# Refining a minibinder against ribosomal protein bS6

The target is bS6, a protein of the small subunit of the bacterial ribosome.

Target sequence: MRKYELMLILNPELGDAGAATLLAEVKTELEAVGTKIDKEDIWGVKDLAYKINNSKTGYYVLFNLSLEKGDFFAVTNHFNLKKDIWRNMFVRLED

The site is one face of its β-sheet, together with a neighboring loop and helix. The binder is an 87-residue miniprotein.

Starting design: GKKIRVRKYKLPNPPIGSSKNPDEFSEEEKILVIEVYSHFNYRPGEVVKKRKEDGKIIVEIFEEDEDEPIAIMILNPDGTVIVIDFN

Co-folded model of the target and the binder:
């Protein structure tokens, strides 16, 4: 069992309700590839050091994940196609 | 043959080295890492390992579950970022 963090930067104009709807899709896709979601940590709107889509802020979410087999390639491809997911980064945690 | 490319730039107001526990990353440090990582447009399916070493944040970027990184980012306390690409 491998442990990961997934950090997302979402379009802050979605608001909390719009973000929750998008995150439900994210969680469905993670689970479809065998990912267990250990924790969802919503940080909300934060300043960006560099603008994204002419915005000075982004909506930050951190997931703690577990994955037994496979990788996140397909999930990352899908996230990159979602216009309101501005950034995603998977971090593999050490034992 | 493969080439090694080294890139340098300076971050504004870096919070690097603010956490007293070298195995923990503060919220600000985690935001910094994704921001720097995103700056380089790495490919889908990449996985990051990060650690603290000598007051620096070391970020290694891997394809899938490979043992060797394709790039290393070194985030220094003074805001200097060094990126080493192995492609």
């Amino acid at each position: 069992m491998r442990k990961y963090e997934l950090m997302l930067i979402l379009n802050p104009e979605l608001g909390d309700a719009g973000a929750a709807t998008l995150l439900a899709e994210v969680k469905t896709e993670l689970e479809a590839v065998g990912t267990k979601i250990d924790k969802e940590d919503i940080w909300g709107v934060k300043d960006l050091a560099y603008k994204i889509n002419n915005s000075k802020t982004g909506y930050y979410v951190l997931f703690n994940l577990s994955l037994e087999k496979g990788d996140f390639f397909a999930v990352t491809n899908h996230f990159n196609l979602k216009k309101d997911i501005w950034r995603n980064m998977f971090v593999r945690l050490e034992d | 043959g493969k080439k090694i490319r080294v890139r340098k730039y300076k971050l504004p107001n870096p919070p690097i080295g603010s956490s007293k526990n070298p195995d923990e990353f503060s919220e600000e440090e985690k935001i910094l890492v994704i921001e720097v990582y995103s700056h380089f447009n790495y490919r889908p399916g990449e996985v990051v390992k990060k650690r603290k070493e000598d007051g620096k944040i070391i970020v290694e970027i891997f394809e899938e579950d490979e043992d060797e990184p394709i790039a290393i980012m070194i985030l220094n306390p003074d805001g200097t970022v060094i990126v080493i690409d192995f492609n």

The binder lays its first helix across the target's Met7, Ile9, Trp43, Tyr60 and Met89, reaching the loop at Leu48 and Ala49. Its second strand pairs with the target's backbone at Phe90 and Arg92.

Every structure and outcome here comes from computation, and no affinity has been measured. Each candidate is made from the best design so far and compared with it.

## 1. Glu35 to Val

Glu35, in the binder's first helix, lies against the target's Leu48 and Ala49 and hydrogen-bonds to the Ala49 backbone. In a word, the prediction for Val is worse, and by a wide margin. No reliable complex emerges. Val cannot make that side-chain hydrogen bond and is a poor helix former, and either could matter. The starting design stays.

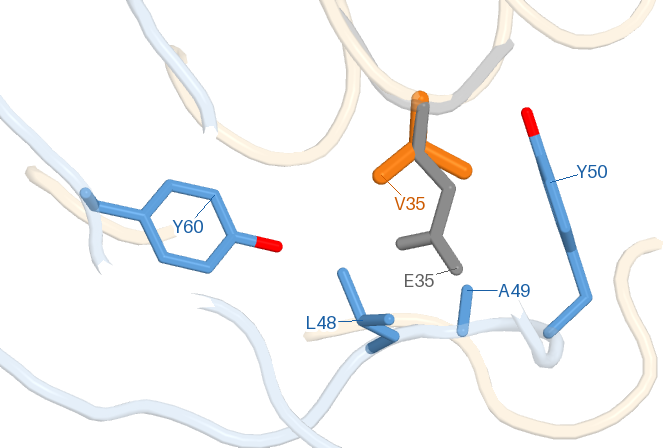
Glu35 to Val near the target's Leu48, Ala49, Tyr50 and Tyr60, with the old side chain gray, the new one orange and target residues blue. Throughout, dashed lines are the polar contacts of just the one model drawn; the discussion ignores those that don't recur across predictions.

## 2. Ile31 to Met

Ile31, a turn earlier in the helix, rests on the target's Trp43 and Tyr60. With Met there, the binder is predicted to bind better. Met keeps both aromatic partners and also reaches the target's Lys46, while the binder's Ile34 gains contact with the target's Asn88. A longer, flexible side chain probably follows this surface more closely. This becomes the best design so far.

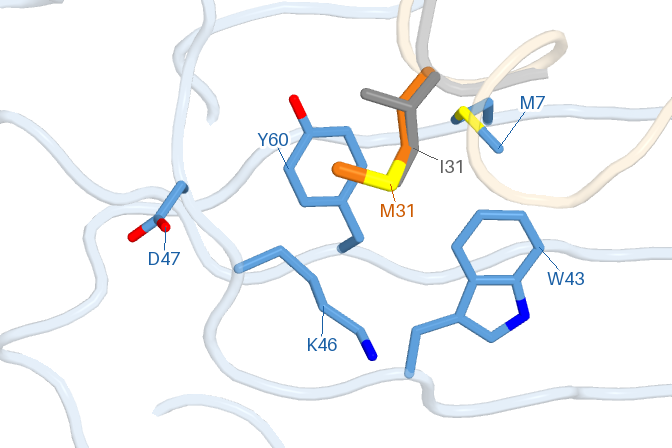
Ile31 to Met, with the target's Trp43, Lys46 and Tyr60.

## 3. Glu27 to Leu and Lys30 to Val

Both helix residues touch the target's Trp43. Glu27 also forms a salt bridge with the target's Lys46, and Lys30 with its Glu5. Replacing them likely disfavors complex formation, and strongly. Both new residues still touch Trp43, and Val30 adds the target's Met7, but the salt bridges are gone. Hydrophobic contact seems a poor substitute, though the two effects cannot be separated. Neither mutation is kept.

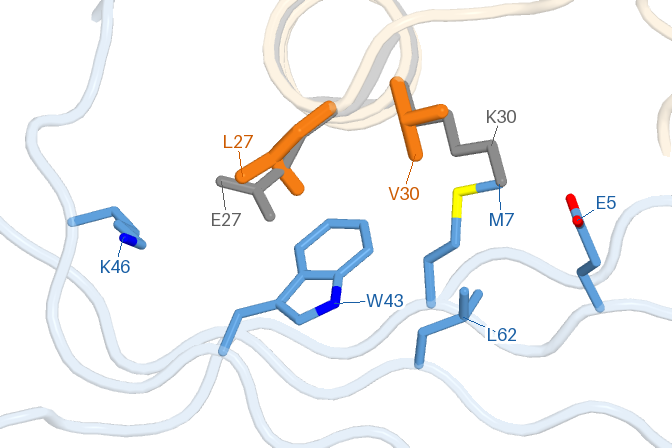
Glu27 to Leu and Lys30 to Val, with the target's Glu5, Met7, Trp43 and Lys46.

## 4. Glu35 to Met

In the best design so far, Glu35 touches the target's Leu48 and Ala49 and hydrogen-bonds to Tyr60 and the backbone of Ala49 and Tyr50. The computed verdict on Met is much worse, with no dependable binding mode. Met has comparable reach, so length alone apparently cannot replace those polar contacts here. Glu35 stays.

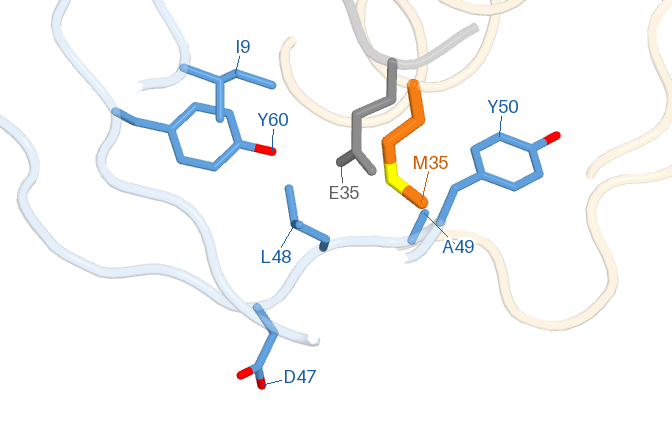
Glu35 to Met, laid onto the earlier design's pose, near the target's Leu48, Ala49, Tyr50 and Tyr60.

## 5. Glu35 to Ile and Val47 to Lys

This candidate changes the same hydrogen-bonding Glu35, along with Val47, a strand residue resting on the target's Arg92. The binder ends up with far weaker predicted binding and cannot be placed with confidence. Ile gives up the carboxylate, and Lys would put positive charge beside an arginine. Either could be responsible, and both are dropped.

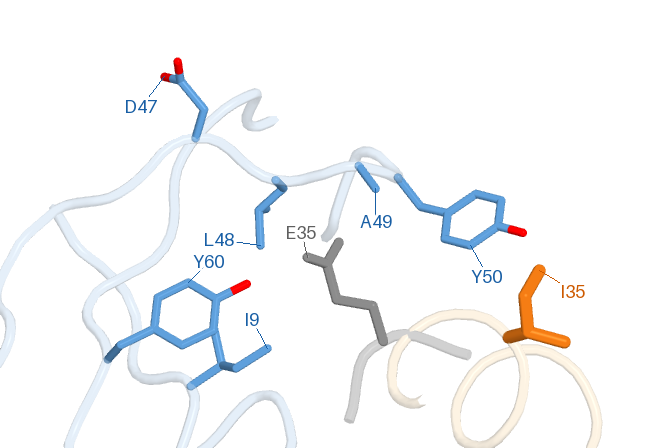
Glu35 to Ile, laid onto the earlier design's pose, near the target's Leu48, Ala49, Tyr50 and Tyr60.

## 6. Ser38 to Thr

Ser38, further along the binder's helix, touches and hydrogen-bonds to the target's Arg87. Thr likely leaves complex formation about unchanged. Its hydroxyl preserves the same interaction. The salt bridge from the binder's Glu27 to the target's Lys46 disappears without evident cost. With nothing gained, Ser38 stays.

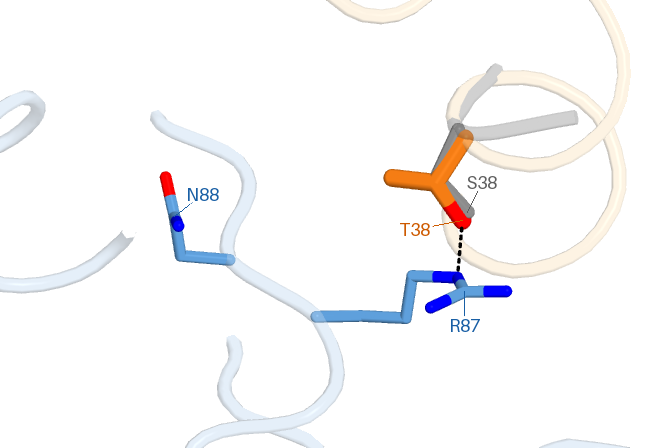
Ser38 to Thr, with the target's Arg87 and Asn88.

## 7. Leu32 to Gln

Leu32 belongs to the same helix but has no lasting contact with the target. The prediction for Gln comes down to one word: neutral. Gln also stays clear of the target, which probably explains the tolerance. Elsewhere, the binder's Val47 gains the target's Phe90, and Glu35 loses its hydrogen bond to the target's Tyr50. The mutation is not carried forward.

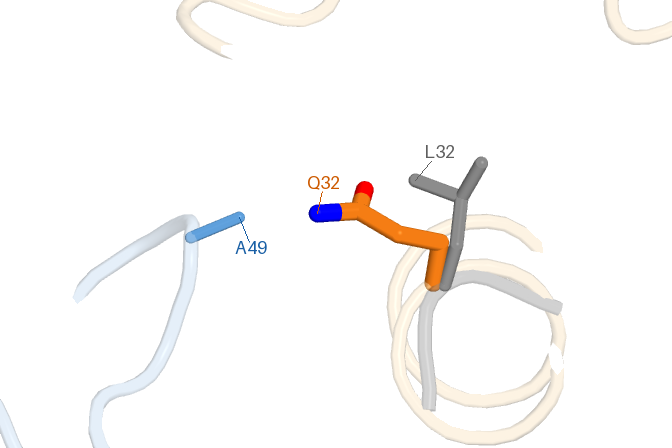
Leu32 to Gln, with the target's Ala49.

## 8. Ile34 to Trp

The binder's Ile34 sits at the center of the interface, against the target's Met7, Ile9, Arg87, Asn88 and Met89. As for Trp, it is expected to bind far worse, and no trustworthy complex is found. The large indole ring probably cannot fit between helix and sheet. Ile34 stays.

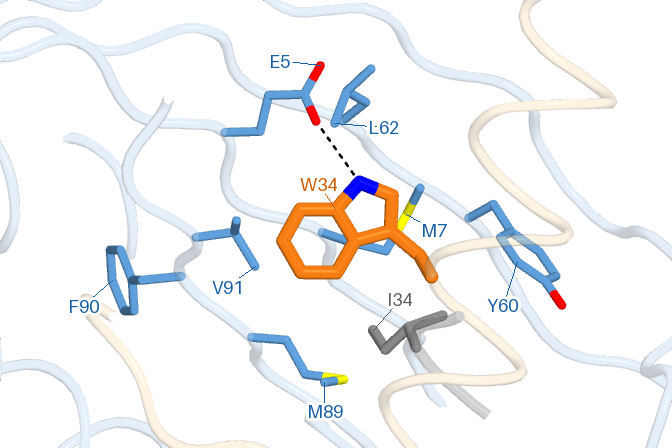
Ile34 to Trp, with target residues including Met7, Tyr60 and Met89.

## 9. Ile34 to Val

Here the same central Ile34 loses a single carbon. This likely disfavors complex formation, though less severely than Trp. Val holds on to the target's Met7, Ile9 and Met89 but no longer reaches Arg87 or Asn88. Together, the two variants suggest a space closely matched to Ile, which is retained.

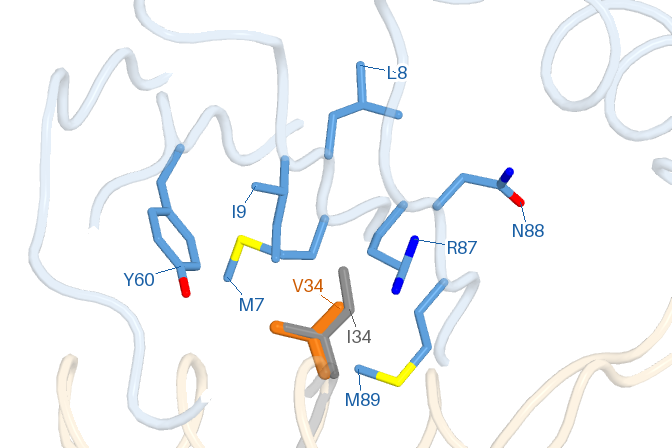
Ile34 to Val, with the target's Met7, Ile9, Arg87, Asn88 and Met89.

## 10. Glu27 to Lys and Glu35 to Leu

The binder's Glu27 touches the target's Trp43 and pairs with Lys46, while Glu35 hydrogen-bonds to the target's Ala49, Tyr50 and Tyr60. Summed up in a word, the prediction for this pair is better.

Lys27 keeps Trp43 but gives up the salt bridge. Leu35 nestles against Ala49 and Tyr50, with a backbone hydrogen bond to Tyr50, and the binder's Leu11 now meets Ala49 too. Hydrophobic packing around the target's loop may be replacing the polar network, but neither mutation can take sole credit. Both join Met31 in the best design so far.

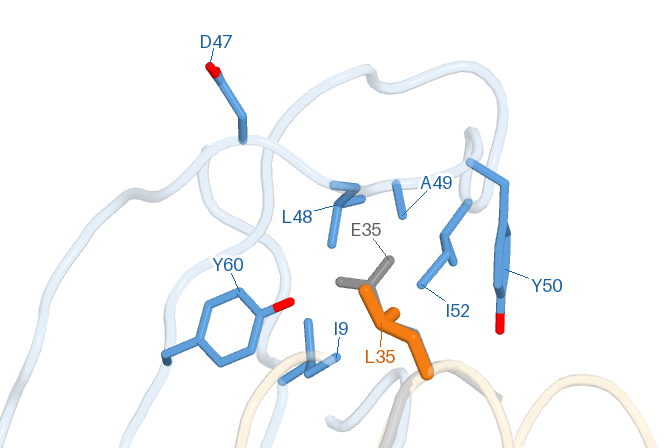
Glu35 to Leu, with the target's Leu48, Ala49, Tyr50 and Tyr60.

## 11. Phe25 to Leu

Phe25 lies in the loop before the binder's helix and makes no steady target contact. With Leu, the binder ends up binding far worse in the prediction. Leu does not touch the target either. The binder's Leu35 gains the target's Leu48, but Leu11 loses Ala49 and Pro44 loses Thr76. Phe25 may support the binder's own fold, and it stays.

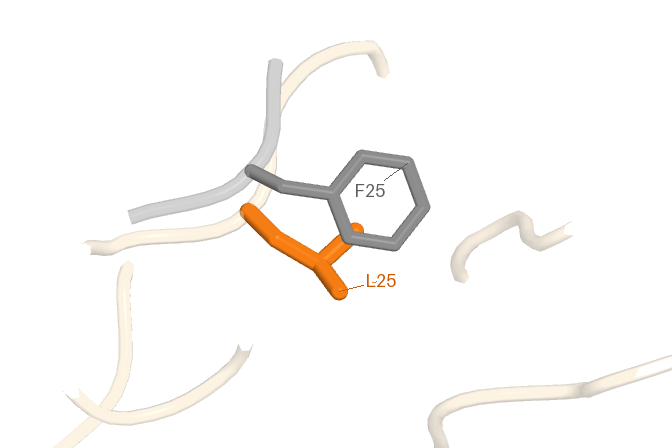
Phe25 to Leu, with no target residue close enough to draw.

## 12. Lys27 to Glu

The binder's Lys27 rests on the target's Trp43, and this mutation restores the original Glu while leaving Leu35 in place. The reversal likely disfavors complex formation heavily, leaving no credible pose.

Leu35 is therefore not enough by itself, and its benefit appears to depend on Lys27. Lysine's aliphatic stem and positive charge can both suit an indole ring, but the contacts do not explain why Glu27 is tolerated alongside Glu35. Lys27 stays.

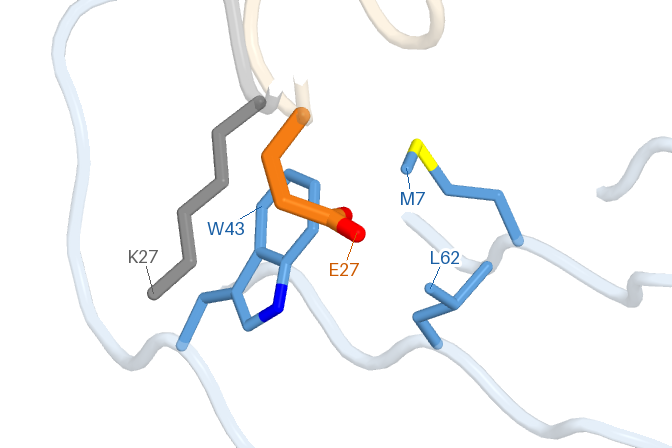
Lys27 to Glu, laid onto the earlier design's pose, near the target's Met7, Trp43 and Leu62.

## 13. Asn13 to Gln

Asn13, in a binder loop, touches the target's Ala49. The computed verdict on Gln is much worse. It only grazes Ala49, and the binder's Leu11 loses the target's Tyr50, although Leu35 gains Leu48. The extra methylene may unsettle the fit between the two loops. Asn13 stays.

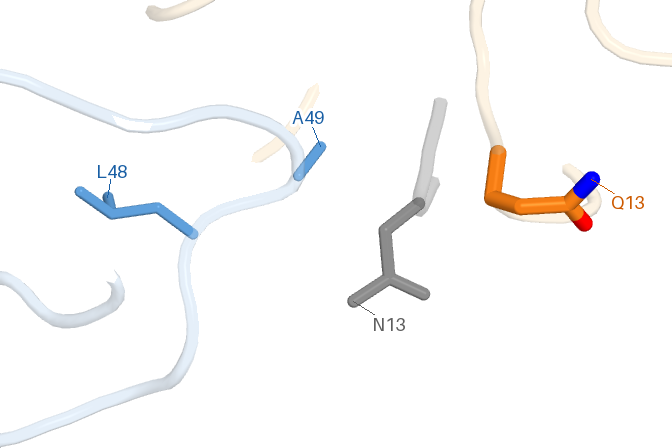
Asn13 to Gln, with the target's Leu48 and Ala49.

## 14. Ser38 to Thr and Asn41 to Ala

The binder's Ser38 touches the target's Arg87, while Asn41, in the following loop, has no consistent target contact. With both changed, predicted binding is far weaker. The binder shifts and Thr38 only brushes Arg87. Leu11 loses the target's Ala49 and Tyr50, and the binder's Lys50 loses the target's Val91.

Thr38 was neutral earlier, but in a different background, so Ala41 cannot simply take the blame. Neither is kept.

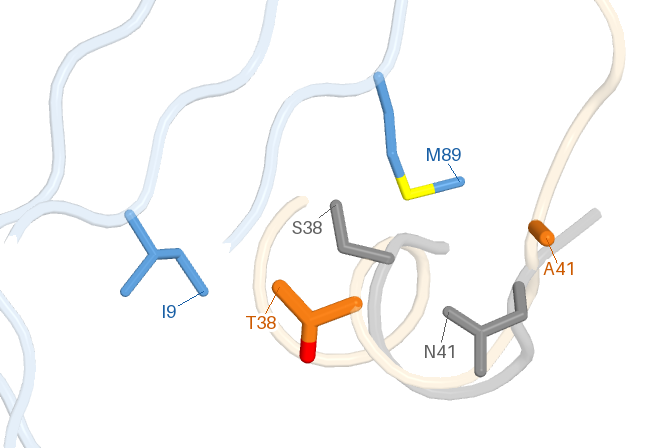
Ser38 to Thr and Asn41 to Ala near the target's Ile9 and Met89, with the old binder laid onto the new pose.

## 15. Phe25 to Leu and Glu63 to Lys

Neither of these binder loop residues is in steady contact with the target. Changing both likely disfavors complex formation by a large margin. The new side chains also stay clear, and the binder even gains contacts with the target's Leu8, Leu48 and Arg87, so the contacts do not explain the loss. Leu25 was already costly alone, and Lys63 does not rescue it. Both are dropped.

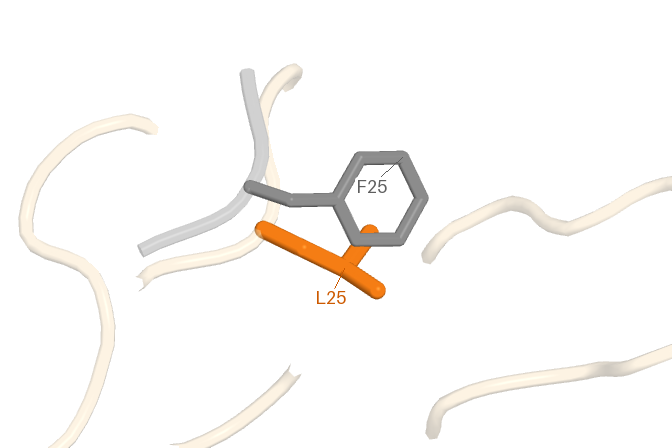
Phe25 to Leu, with no target residue within drawing range.

## 16. Leu35 to Tyr

The binder's Leu35 lies against the target's Ala49 and Tyr50, with a backbone hydrogen bond to Tyr50. For Tyr, the prediction in short is far worse. It touches the same residues, but the hydrogen bond is lost, as is the contact between the binder's Leu11 and Ala49. The ring may be too bulky for the loop to sit close. Leu35 stays.

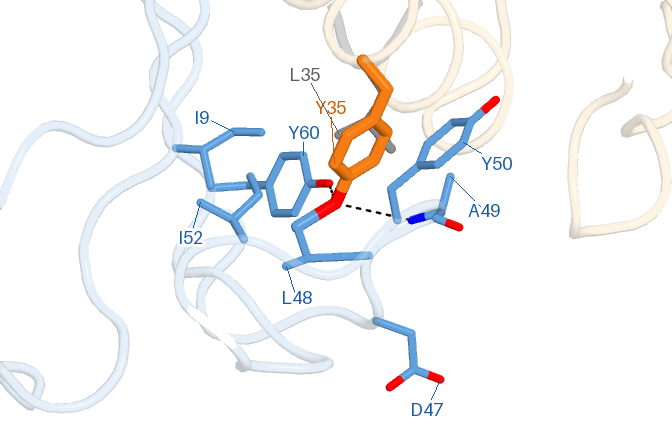
Leu35 to Tyr, with the target's Leu48, Ala49, Tyr50 and Ile52.

## 17. Ser38 to Thr and Glu63 to Lys

The binder's Ser38 rests on the target's Arg87, and Glu63 has no lasting target partner. As for this pairing, the binder is expected to bind far worse, with no convincing docked arrangement. Thr38 has now fared badly in both candidates that combine it with Lys27 and Leu35, but neither isolates it. Both mutations are dropped.

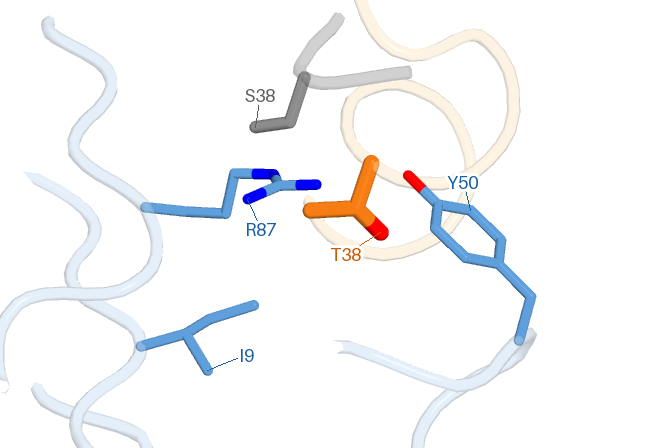
Ser38 to Thr, with the target's Ile9, Tyr50 and Arg87.

## 18. Leu11 to Tyr and Pro44 to His

These binder loop residues sit at opposite edges of the site: Leu11 on the target's Ala49 and Tyr50, and Pro44 on its helix at Thr76 and Asn80. The pair likely disfavors complex formation. Tyr11 keeps its partners, whereas His44 loses Asn80 and scarcely meets Thr76. That points toward the loss of the compact, rigid proline, without clearing Tyr11. Neither is kept.

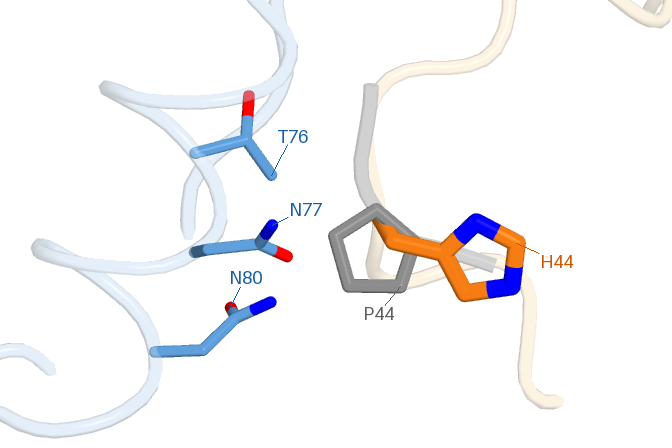
Pro44 to His, with the target's Thr76, Asn77 and Asn80.

## What this target wants from a binder

The best design overall is candidate 10, carrying Glu27 to Lys, Ile31 to Met and Glu35 to Leu. It is predicted to bind far better than the start, with a confidently modelled interface.

Final design: GKKIRVRKYKLPNPPIGSSKNPDEFSKEEKMLVILVYSHFNYRPGEVVKKRKEDGKIIVEIFEEDEDEPIAIMILNPDGTVIVIDFN

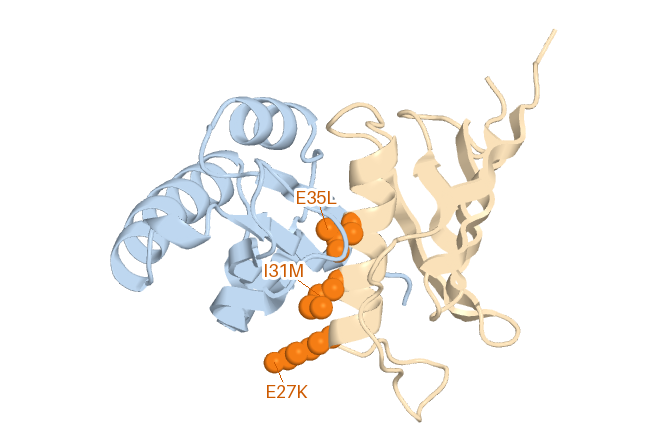
The final complex, with the target pale blue, the binder pale orange and the side chains that differ from the start as orange spheres.

The predictions favor a helix with closely fitted hydrophobic side chains. Binder position 34 prefers Ile against the target's Met7, Ile9 and Met89, and position 31 prefers Met across Trp43, Lys46 and Tyr60. At the target's Ala49 and Tyr50, they favor Leu35, provided Lys27 lies on Trp43. With Glu at 27, only the hydrogen-bonding Glu holds up among the residues tried at 35.

Around this core, the favored design keeps Leu11 and the short Asn13 against the target's loop, the small Ser38 at Arg87, and Pro44 on the target's helix. The binder's Lys30 and Lys50 form salt bridges with the target's Glu5, and Val48 pairs with the backbone of Arg92, though none of these three is tested alone.

The predictions argue against aromatic bulk at 34 or 35, shrinking Ile34, lengthening Asn13, and making 27 and 30 hydrophobic together. They also favor keeping Phe25, which appears to matter without touching the target.